A protein surface made largely of alanine and leucine poses an awkward chemical problem: it offers few charges or hydrogen-bonding groups, so a partner must recognize it mostly by shape. The site here, on the Tetratrico peptide repeat group 5 domain-containing protein from Nocardiaceae, was such a helical surface, with a tryptophan, an arginine and an adjoining loop as landmarks. All structures and binding outcomes below were computer predictions, and none was measured.

Target sequence: MEHLFSATAYSDARVLFERASLADFLGDEAGAVPLYEASLSAGLDGDRENQARIQLASSLRNVGRLHEALQVLRDFEFSNEYISARDAFVALTLWDIGDAAQALRSALQAANPATGKYRRAIGAYAAELSTRPEGNQ

Starting minibinder sequence: MNLIELMRASVPTLTPEEAAEAKIDLRAFLRDLAELDPEEEATEDQRQVRAIAEEILRLKSVDD

Here is the predicted structure of the unmutated complex.
Amino acid sequence: MEHLFSATAYSDARVLFERASLADFLGDEAGAVPLYEASLSAGLDGDRENQARIQLASSLRNVGRLHEALQVLRDFEFSNEYISARDAFVALTLWDIGDAAQALRSALQAANPATGKYRRAIGAYAAELSTRPEGNQ
Amino acid sequence: MNLIELMRASVPTLTPEEAAEAKIDLRAFLRDLAELDPEEEATEDQRQVRAIAEEILRLKSVDD
């Protein structure tokens, strides 16, 4: 049994991602969405998977599919390189939804210089969480 | 719209409860900025965010 199907599927994922990116660049965000989704379903991985999920969320936001954009941004564990971008698009999407308070919180997260120093911040947040209502994560 | 514009626009829309929560987040941000290595300088964006945060923390009419 050959693995030609697996190699073909991986090539299709990268080609679909490049087609989605081109459609997006040319301003056809509605057309880009299904191409991004197809690329991810075909097994896009690594750095391109992070990029595709950010770009998909941006296209969804631009065509008014705001809660889908949030789902894409929140249902994936992004690499550290992409966390600031993820939080920035969450902020922009929440702003479009009309939740200015949560948009502000996500924007502060995106701008926070301590992302790589998260350990110290976790200690402070843990103390603060012990005084808040249950239900945060 | 960029994140700095979003932050400035969001401030006047906050309820008193939301403003209190935002002040907690802003204090955490300012604490993290103060812990930067003295030989590391804040970026221009971080300086602008710091200025906005300090303005929000001085909003007496929002939470006081």

Each variant was compared with the template, meaning the best design up to that point. The binder had 64 residues, and every residue cited with a higher number belongs to the target.

## Variant 1: L14W

Against the target, the L14W form was predicted to perform on a par with the template. From the loop after the binder's first helix, leucine had rested on target A101, whereas tryptophan lay against L104. Binder D32 and Q46 picked up contacts while M7 lost A107, suggesting an even trade. Leucine stayed.

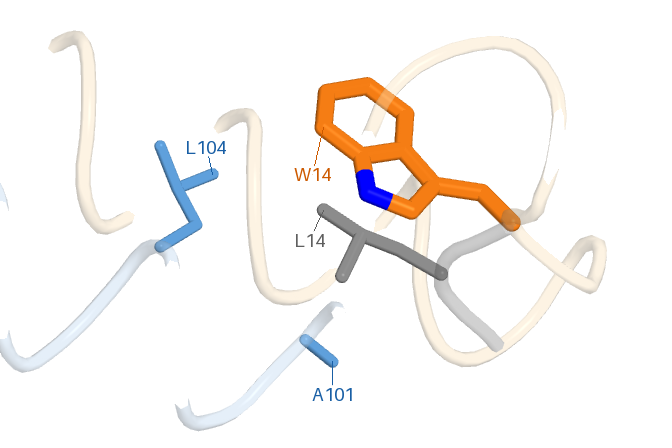
L14W beside target A101 and L104, with the old side chain gray, the new one orange and target residues blue. Here and below, any dashes link polar atoms that lie close in one sampled model; the discussion ignores those that don't recur across predictions.

## Variant 2: A9I

The model indicated impaired binding for A9I. Alanine in the first helix sat against target W95, and isoleucine did too, with extra contacts appearing at binder S10 and V49. The contacts did not explain the decline, although a beta-branched residue generally suits a helix less well. Alanine was retained.

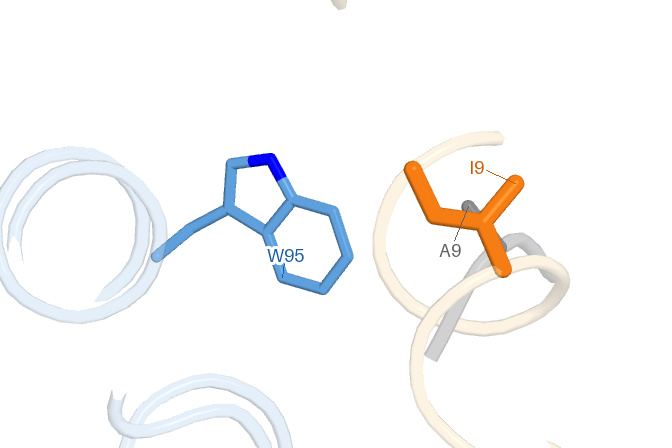
A9I beside target W95, with the old binder laid onto the new pose.

## Variant 3: L14F

L14F gave a worse predicted binder. Leucine had touched target A101, but with phenylalanine the binder could not be placed reliably. Size alone was an unlikely cause, since the larger tryptophan had been tolerated. The template stood.

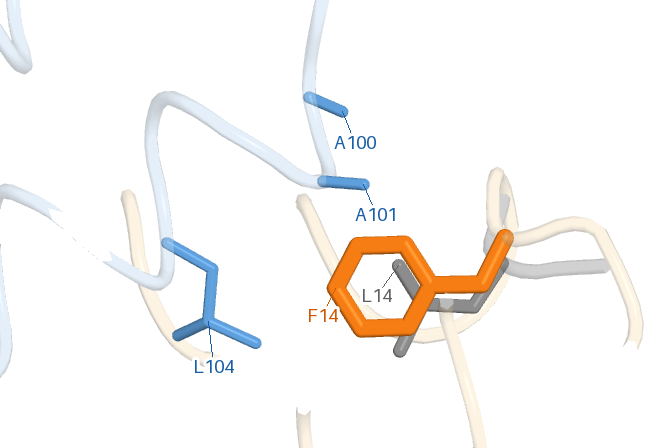
L14F laid onto the template's pose, near target A100, A101 and L104.

## Variant 4: D37V

The D37V form was predicted to perform far better than the template, and took its place. Neither residue at this binder loop position touched the target consistently, though V49 in the third helix gained contact with target A111. Removing a charge may have helped the loop settle near a nonpolar surface, but the contacts hardly accounted for so large a gain.

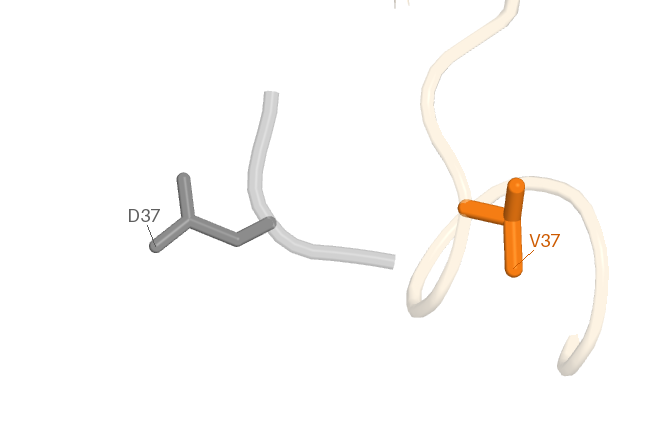
D37V, with the old binder laid onto the new pose and no target residue close enough to draw.

## Variant 5: S10M

For S10M, the model returned severely impaired binding. Serine in the first helix had sat against target A100, while methionine reached W95, A103 and L104. The binder shifted, separating M1 from W95, L3 from A88 and L6 from A103. The long side chain probably acted as a wedge, and it was not kept.

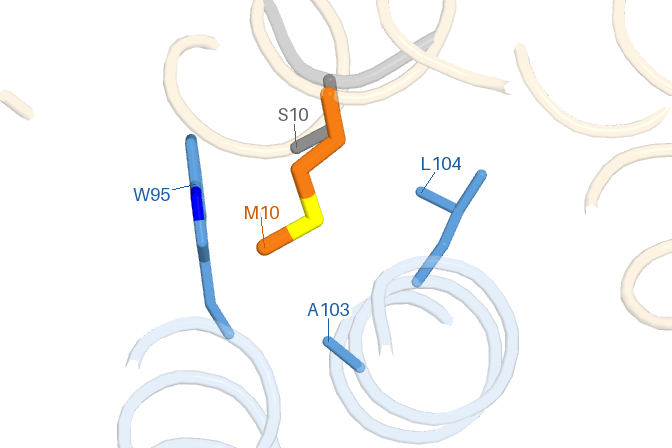
S10M among target W95, A103 and L104, with the old binder laid onto the new pose.

## Variant 6: L3M and L14Y

L3M with L14Y made a far worse predicted binder. In the template, L3 lay on target A88 and A107, and L14 on A101 and L104. The variant had no dependable bound arrangement, so there were no new contacts to read, and neither replacement could be blamed separately. Both leucines remained.

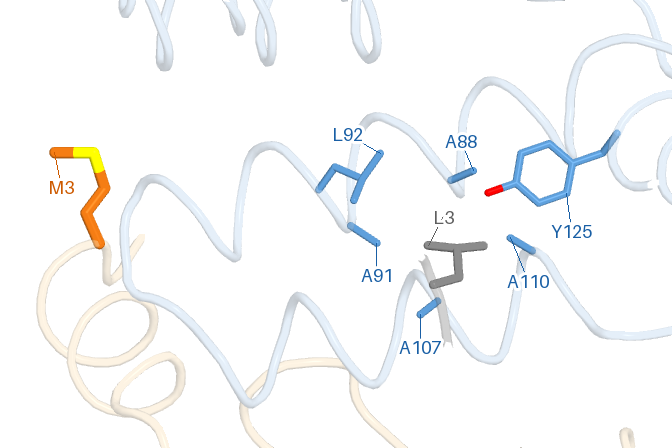
L3M laid onto the template's pose, near target residues including A88, L92 and A107.

## Variant 7: M1Y

Against the target, the M1Y form was computed to perform far worse than the template. The binder's terminal methionine had leaned on target W95, and with tyrosine no convincing placement emerged. A flexible chain may fit against that indole more easily than a rigid ring does. Methionine stayed.

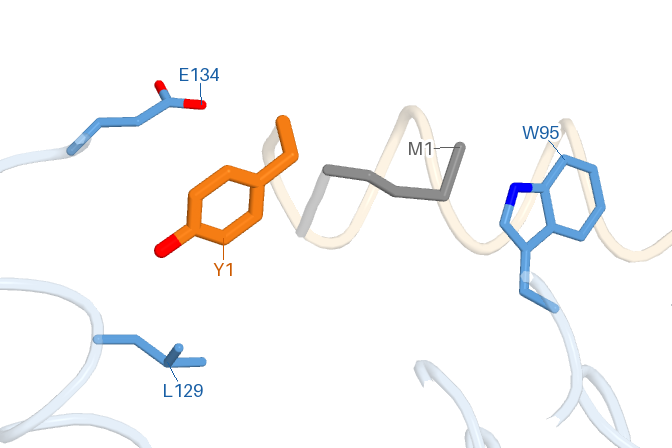
M1Y laid onto the template's pose, near target W95, L129 and E134.

## Variant 8: S10A and E21H

The model indicated improved binding for S10A with E21H, and both were carried forward. Alanine kept serine's contact with target A100. In the second helix, histidine gave up glutamate's salt bridge to target R105 and found no steady partner. Removing a hydroxyl from a snug nonpolar spot could have helped, but the two effects were not separated.

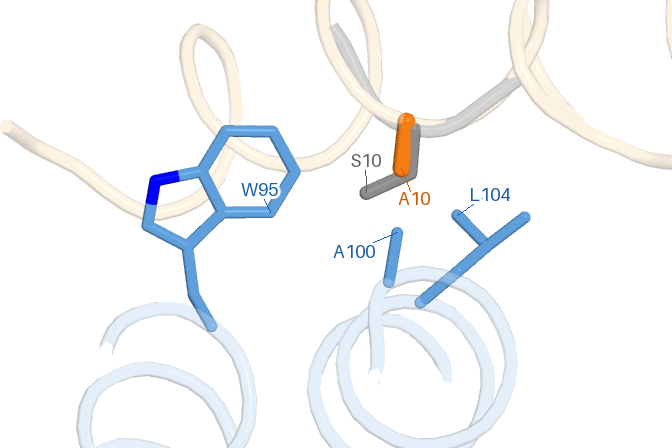
S10A beside target W95, A100 and L104.

## Variant 9: D32W

D32W was a worse binder by prediction. Aspartate in the second helix lay against A114 in the target's loop, and tryptophan reached only the same residue. The large ring apparently found no additional surface to repay the loss of the carboxylate, and it was dropped.

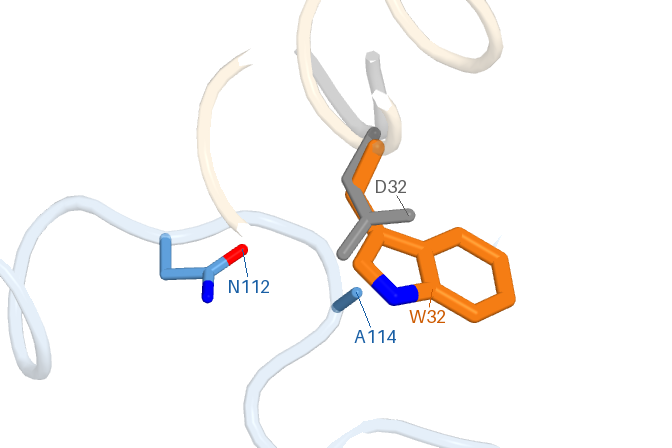
D32W near target N112 and A114, with the old binder laid onto the new pose.

## Variant 10: D32N

The D32N form was expected to perform worse than the template. Asparagine preserved both the approximate shape of aspartate and its contact with target A114. Taken with the tryptophan result, this suggested that the negative charge was useful, although no salt bridge showed why. Aspartate was retained.

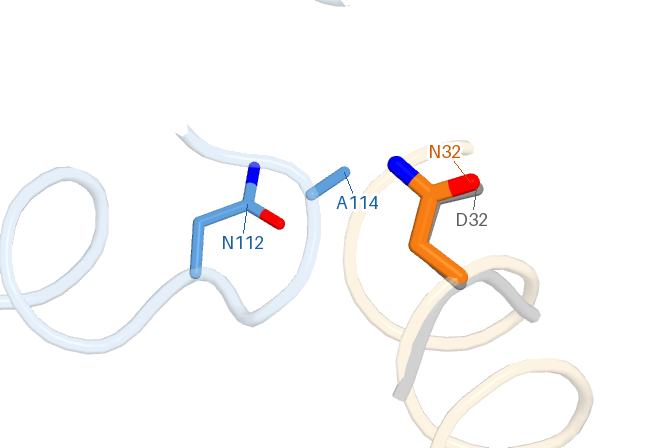
D32N near target N112 and A114, with the old binder laid onto the new pose.

## Variant 11: M7Y and L36E

Modelled binding for M7Y with L36E was greatly impaired. Tyrosine kept methionine's contacts with target L104, A107 and L108 and added a hydrogen bond to the A107 backbone. At the end of the second helix, glutamate held on to P113, lost A114 and formed a salt bridge with K117. Yet the binder moved, and L3, A10 and V11 each lost a partner. The new polar bonds seemingly could not repay the disturbed packing, whichever replacement caused it, and neither was kept.

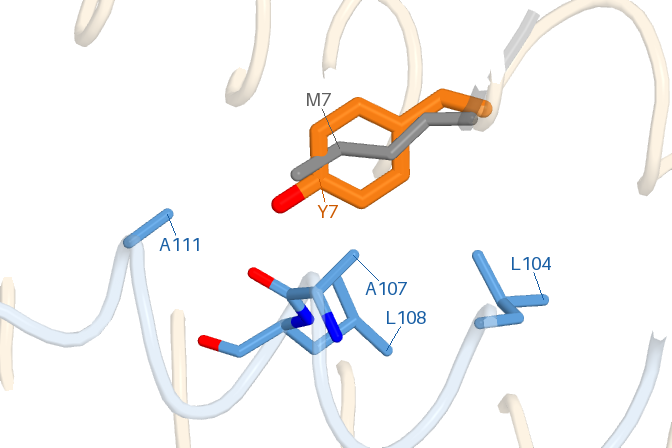
M7Y among target L104, A107, L108 and A111, with the old binder laid onto the new pose.

## Variant 12: A10L

A10L gave a much worse predicted binder. Leucine retained alanine's contact with target A100 and added W95, A103 and L104, but the binder was displaced: L3 lost A88, L6 lost A103 and M7 lost L108. As with methionine here, extra bulk appeared to gain contacts at its neighbors' expense. Alanine stayed.

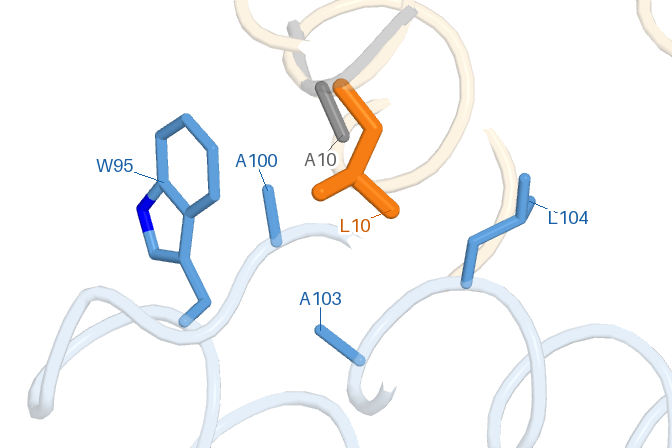
A10L among target W95, A100, A103 and L104, with the old binder laid onto the new pose.

## Variant 13: A9I and A10F

The form carrying A9I and A10F was predicted to perform far worse than the template. The two alanines had faced target W95 and A100, and after their replacement the binder's position was uncertain. Crowding was plausible, since enlarging either position alone had already been unfavorable. The template was unchanged.

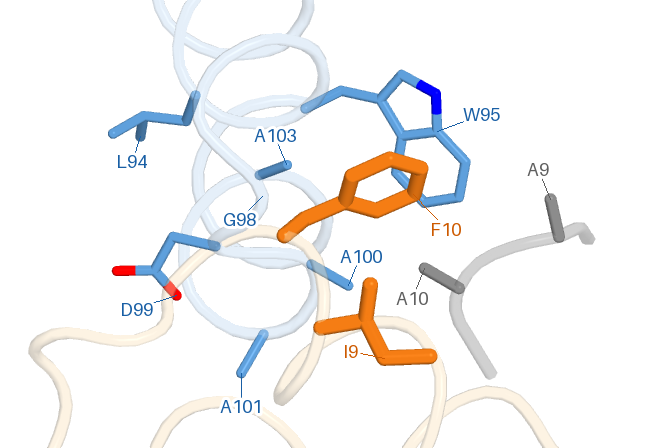
A9I and A10F laid onto the template's pose, near target residues including W95, A100 and A103.

## Variant 14: L6F

For L6F, the model returned sharply impaired binding. This first-helix leucine had nestled among target A91, L92, W95 and A103. Phenylalanine instead met W95, A107 and L129 in a shifted complex, with M1 and A9 pulled off W95 and A10 off A100. The hollow probably suited a branched aliphatic group better than a flat ring, and leucine remained.

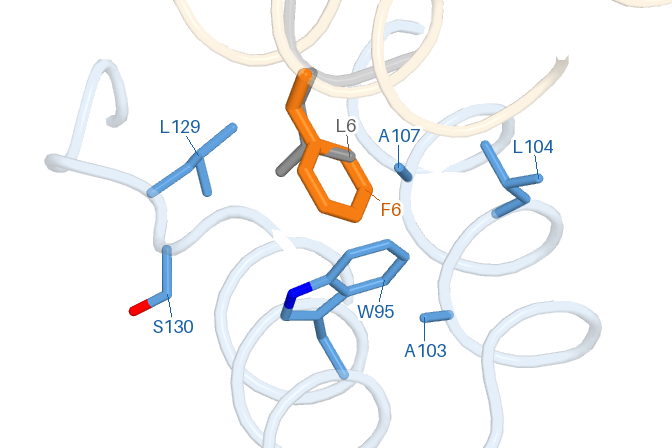
L6F near target residues including W95, A107 and L129, with the old binder laid onto the new pose.

## Variant 15: T13Y

T13Y made a far worse binder in the calculation. Threonine at the end of the first helix only grazed target A100, whereas tyrosine pressed against both A100 and W95. Meanwhile binder V11 and I56 lost target L104, which may have mattered more than the added packing. Threonine was kept.

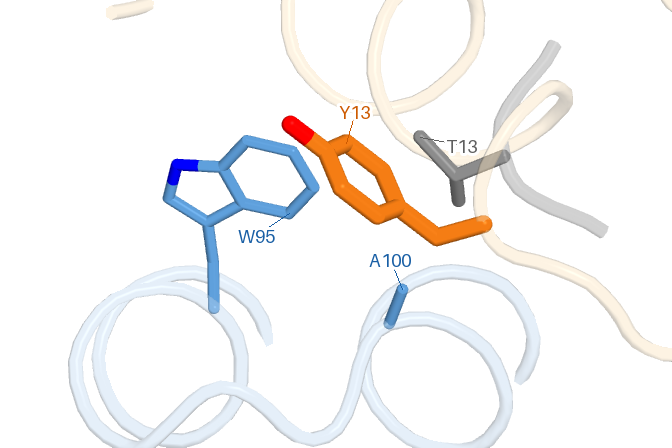
T13Y beside target W95 and A100, with the old binder laid onto the new pose.

## Variant 16: L26A

Against the target, the L26A form was predicted to perform better than the template, and succeeded it. Both side chains at this second-helix position merely brushed target L108. Elsewhere, H21 gained packing and a backbone hydrogen bond with R105, L3 reached L92, and F29 left L108. The smaller residue perhaps let the helices seat more comfortably.

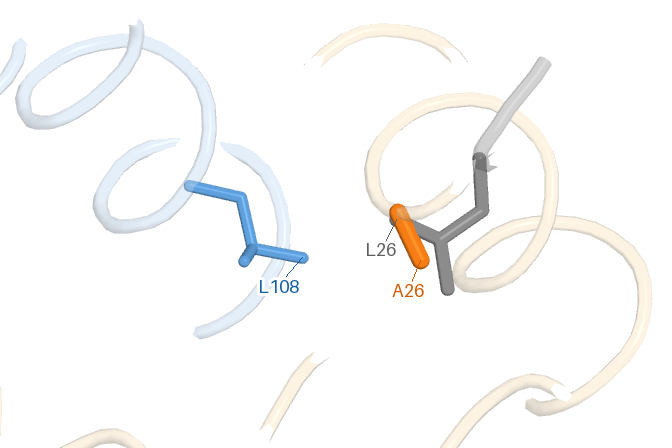
L26A beside target L108.

## Variant 17: L33M

Modelled binding for L33M was essentially unaltered. Methionine in the second helix covered target P113 as leucine had, and neighboring D32 also came to touch that proline. Either nonpolar chain seemed adequate, so the template kept leucine.

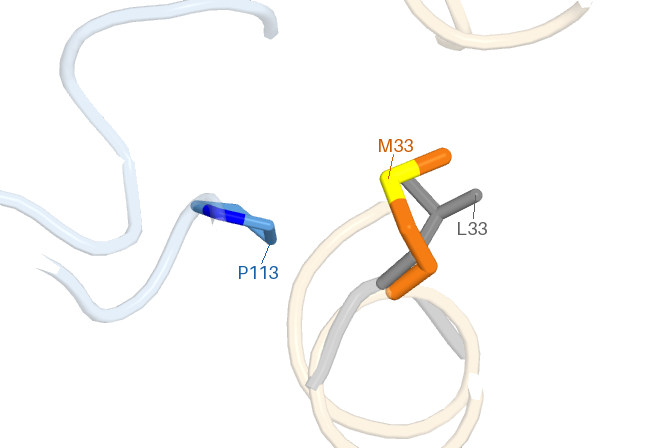
L33M beside target P113, with the old binder laid onto the new pose.

## Variant 18: V11I and E18T

V11I with E18T brought no real change in predicted binding. Isoleucine in the first helix touched target L104 more lightly than valine had, threonine in the second kept glutamate's contact with A101, and T13 gained A100. The effects may have been small or offsetting, and neither replacement was adopted.

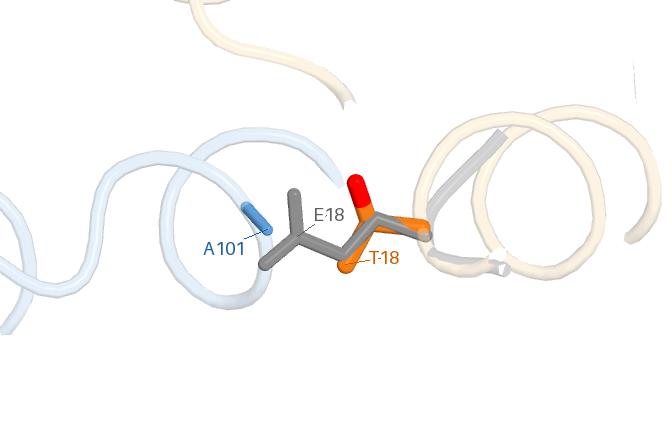
E18T beside target A101.

## Variant 19: H21E and D32N

The form with H21E and D32N was computed to perform about as well as the template. Glutamate kept histidine's contacts with target R105 and added a salt bridge. Asparagine, like aspartate, hydrogen-bonded to N112 and lay against N112 and A114. Because D32N alone had been unfavorable on an earlier template, the salt bridge may have offset a loss, though this was not isolated. The template stood.

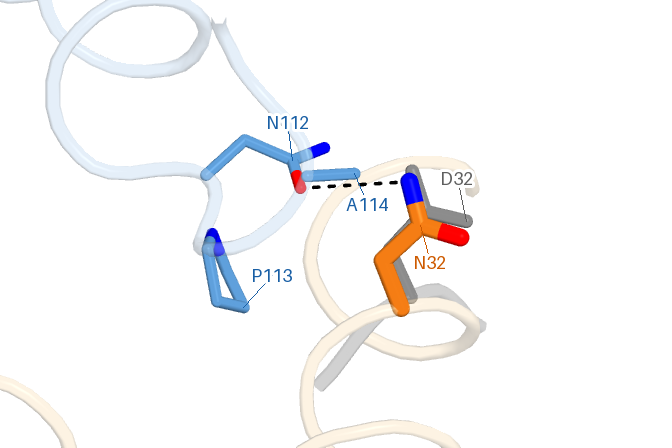
D32N beside target N112, P113 and A114.

## The resulting design

The best design was variant 16, which carried S10A, E21H, L26A and D37V and was predicted to bind far better than the start.

Final sequence: MNLIELMRAAVPTLTPEEAAHAKIDARAFLRDLAELVPEEEATEDQRQVRAIAEEILRLKSVDD

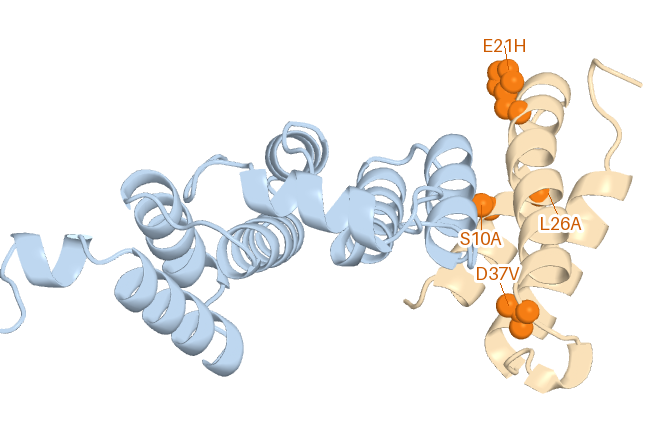
The final complex, with the target pale blue, the binder pale orange and side chains that differ from the start as orange spheres.

## What the target wants

The predictions favored a closely fitted, nonpolar first helix. Binder M1, L3, L6 and M7 spread non-aromatic chains over target A88, L92, W95, L104 and L108, with V11, L14 and I56 also covering L104. Positions 9 and 10 did best as alanine, probably because the helix passed so close to W95 and A100.

Along the second helix, the favored chemistry was mixed. H21 and D25 met target R105, the aspartate through a salt bridge, while D32 hydrogen-bonded to N112 and outperformed both single replacements. F29, L33, L36 and V49 supplied nonpolar cover from A111 to A114. Alanine was preferred to leucine at position 26, and valine strongly to aspartate at position 37, where it touched P113 in the final complex. D25 and F29 were never varied, so their importance rested on contacts alone.

The predictions argued against bulk at positions 9 and 10 and against the aromatic rings tried at 1, 6 and 13, while rings at 14 were neutral at best. A new contact was generally a poor bargain when it pushed the first helix off its seat.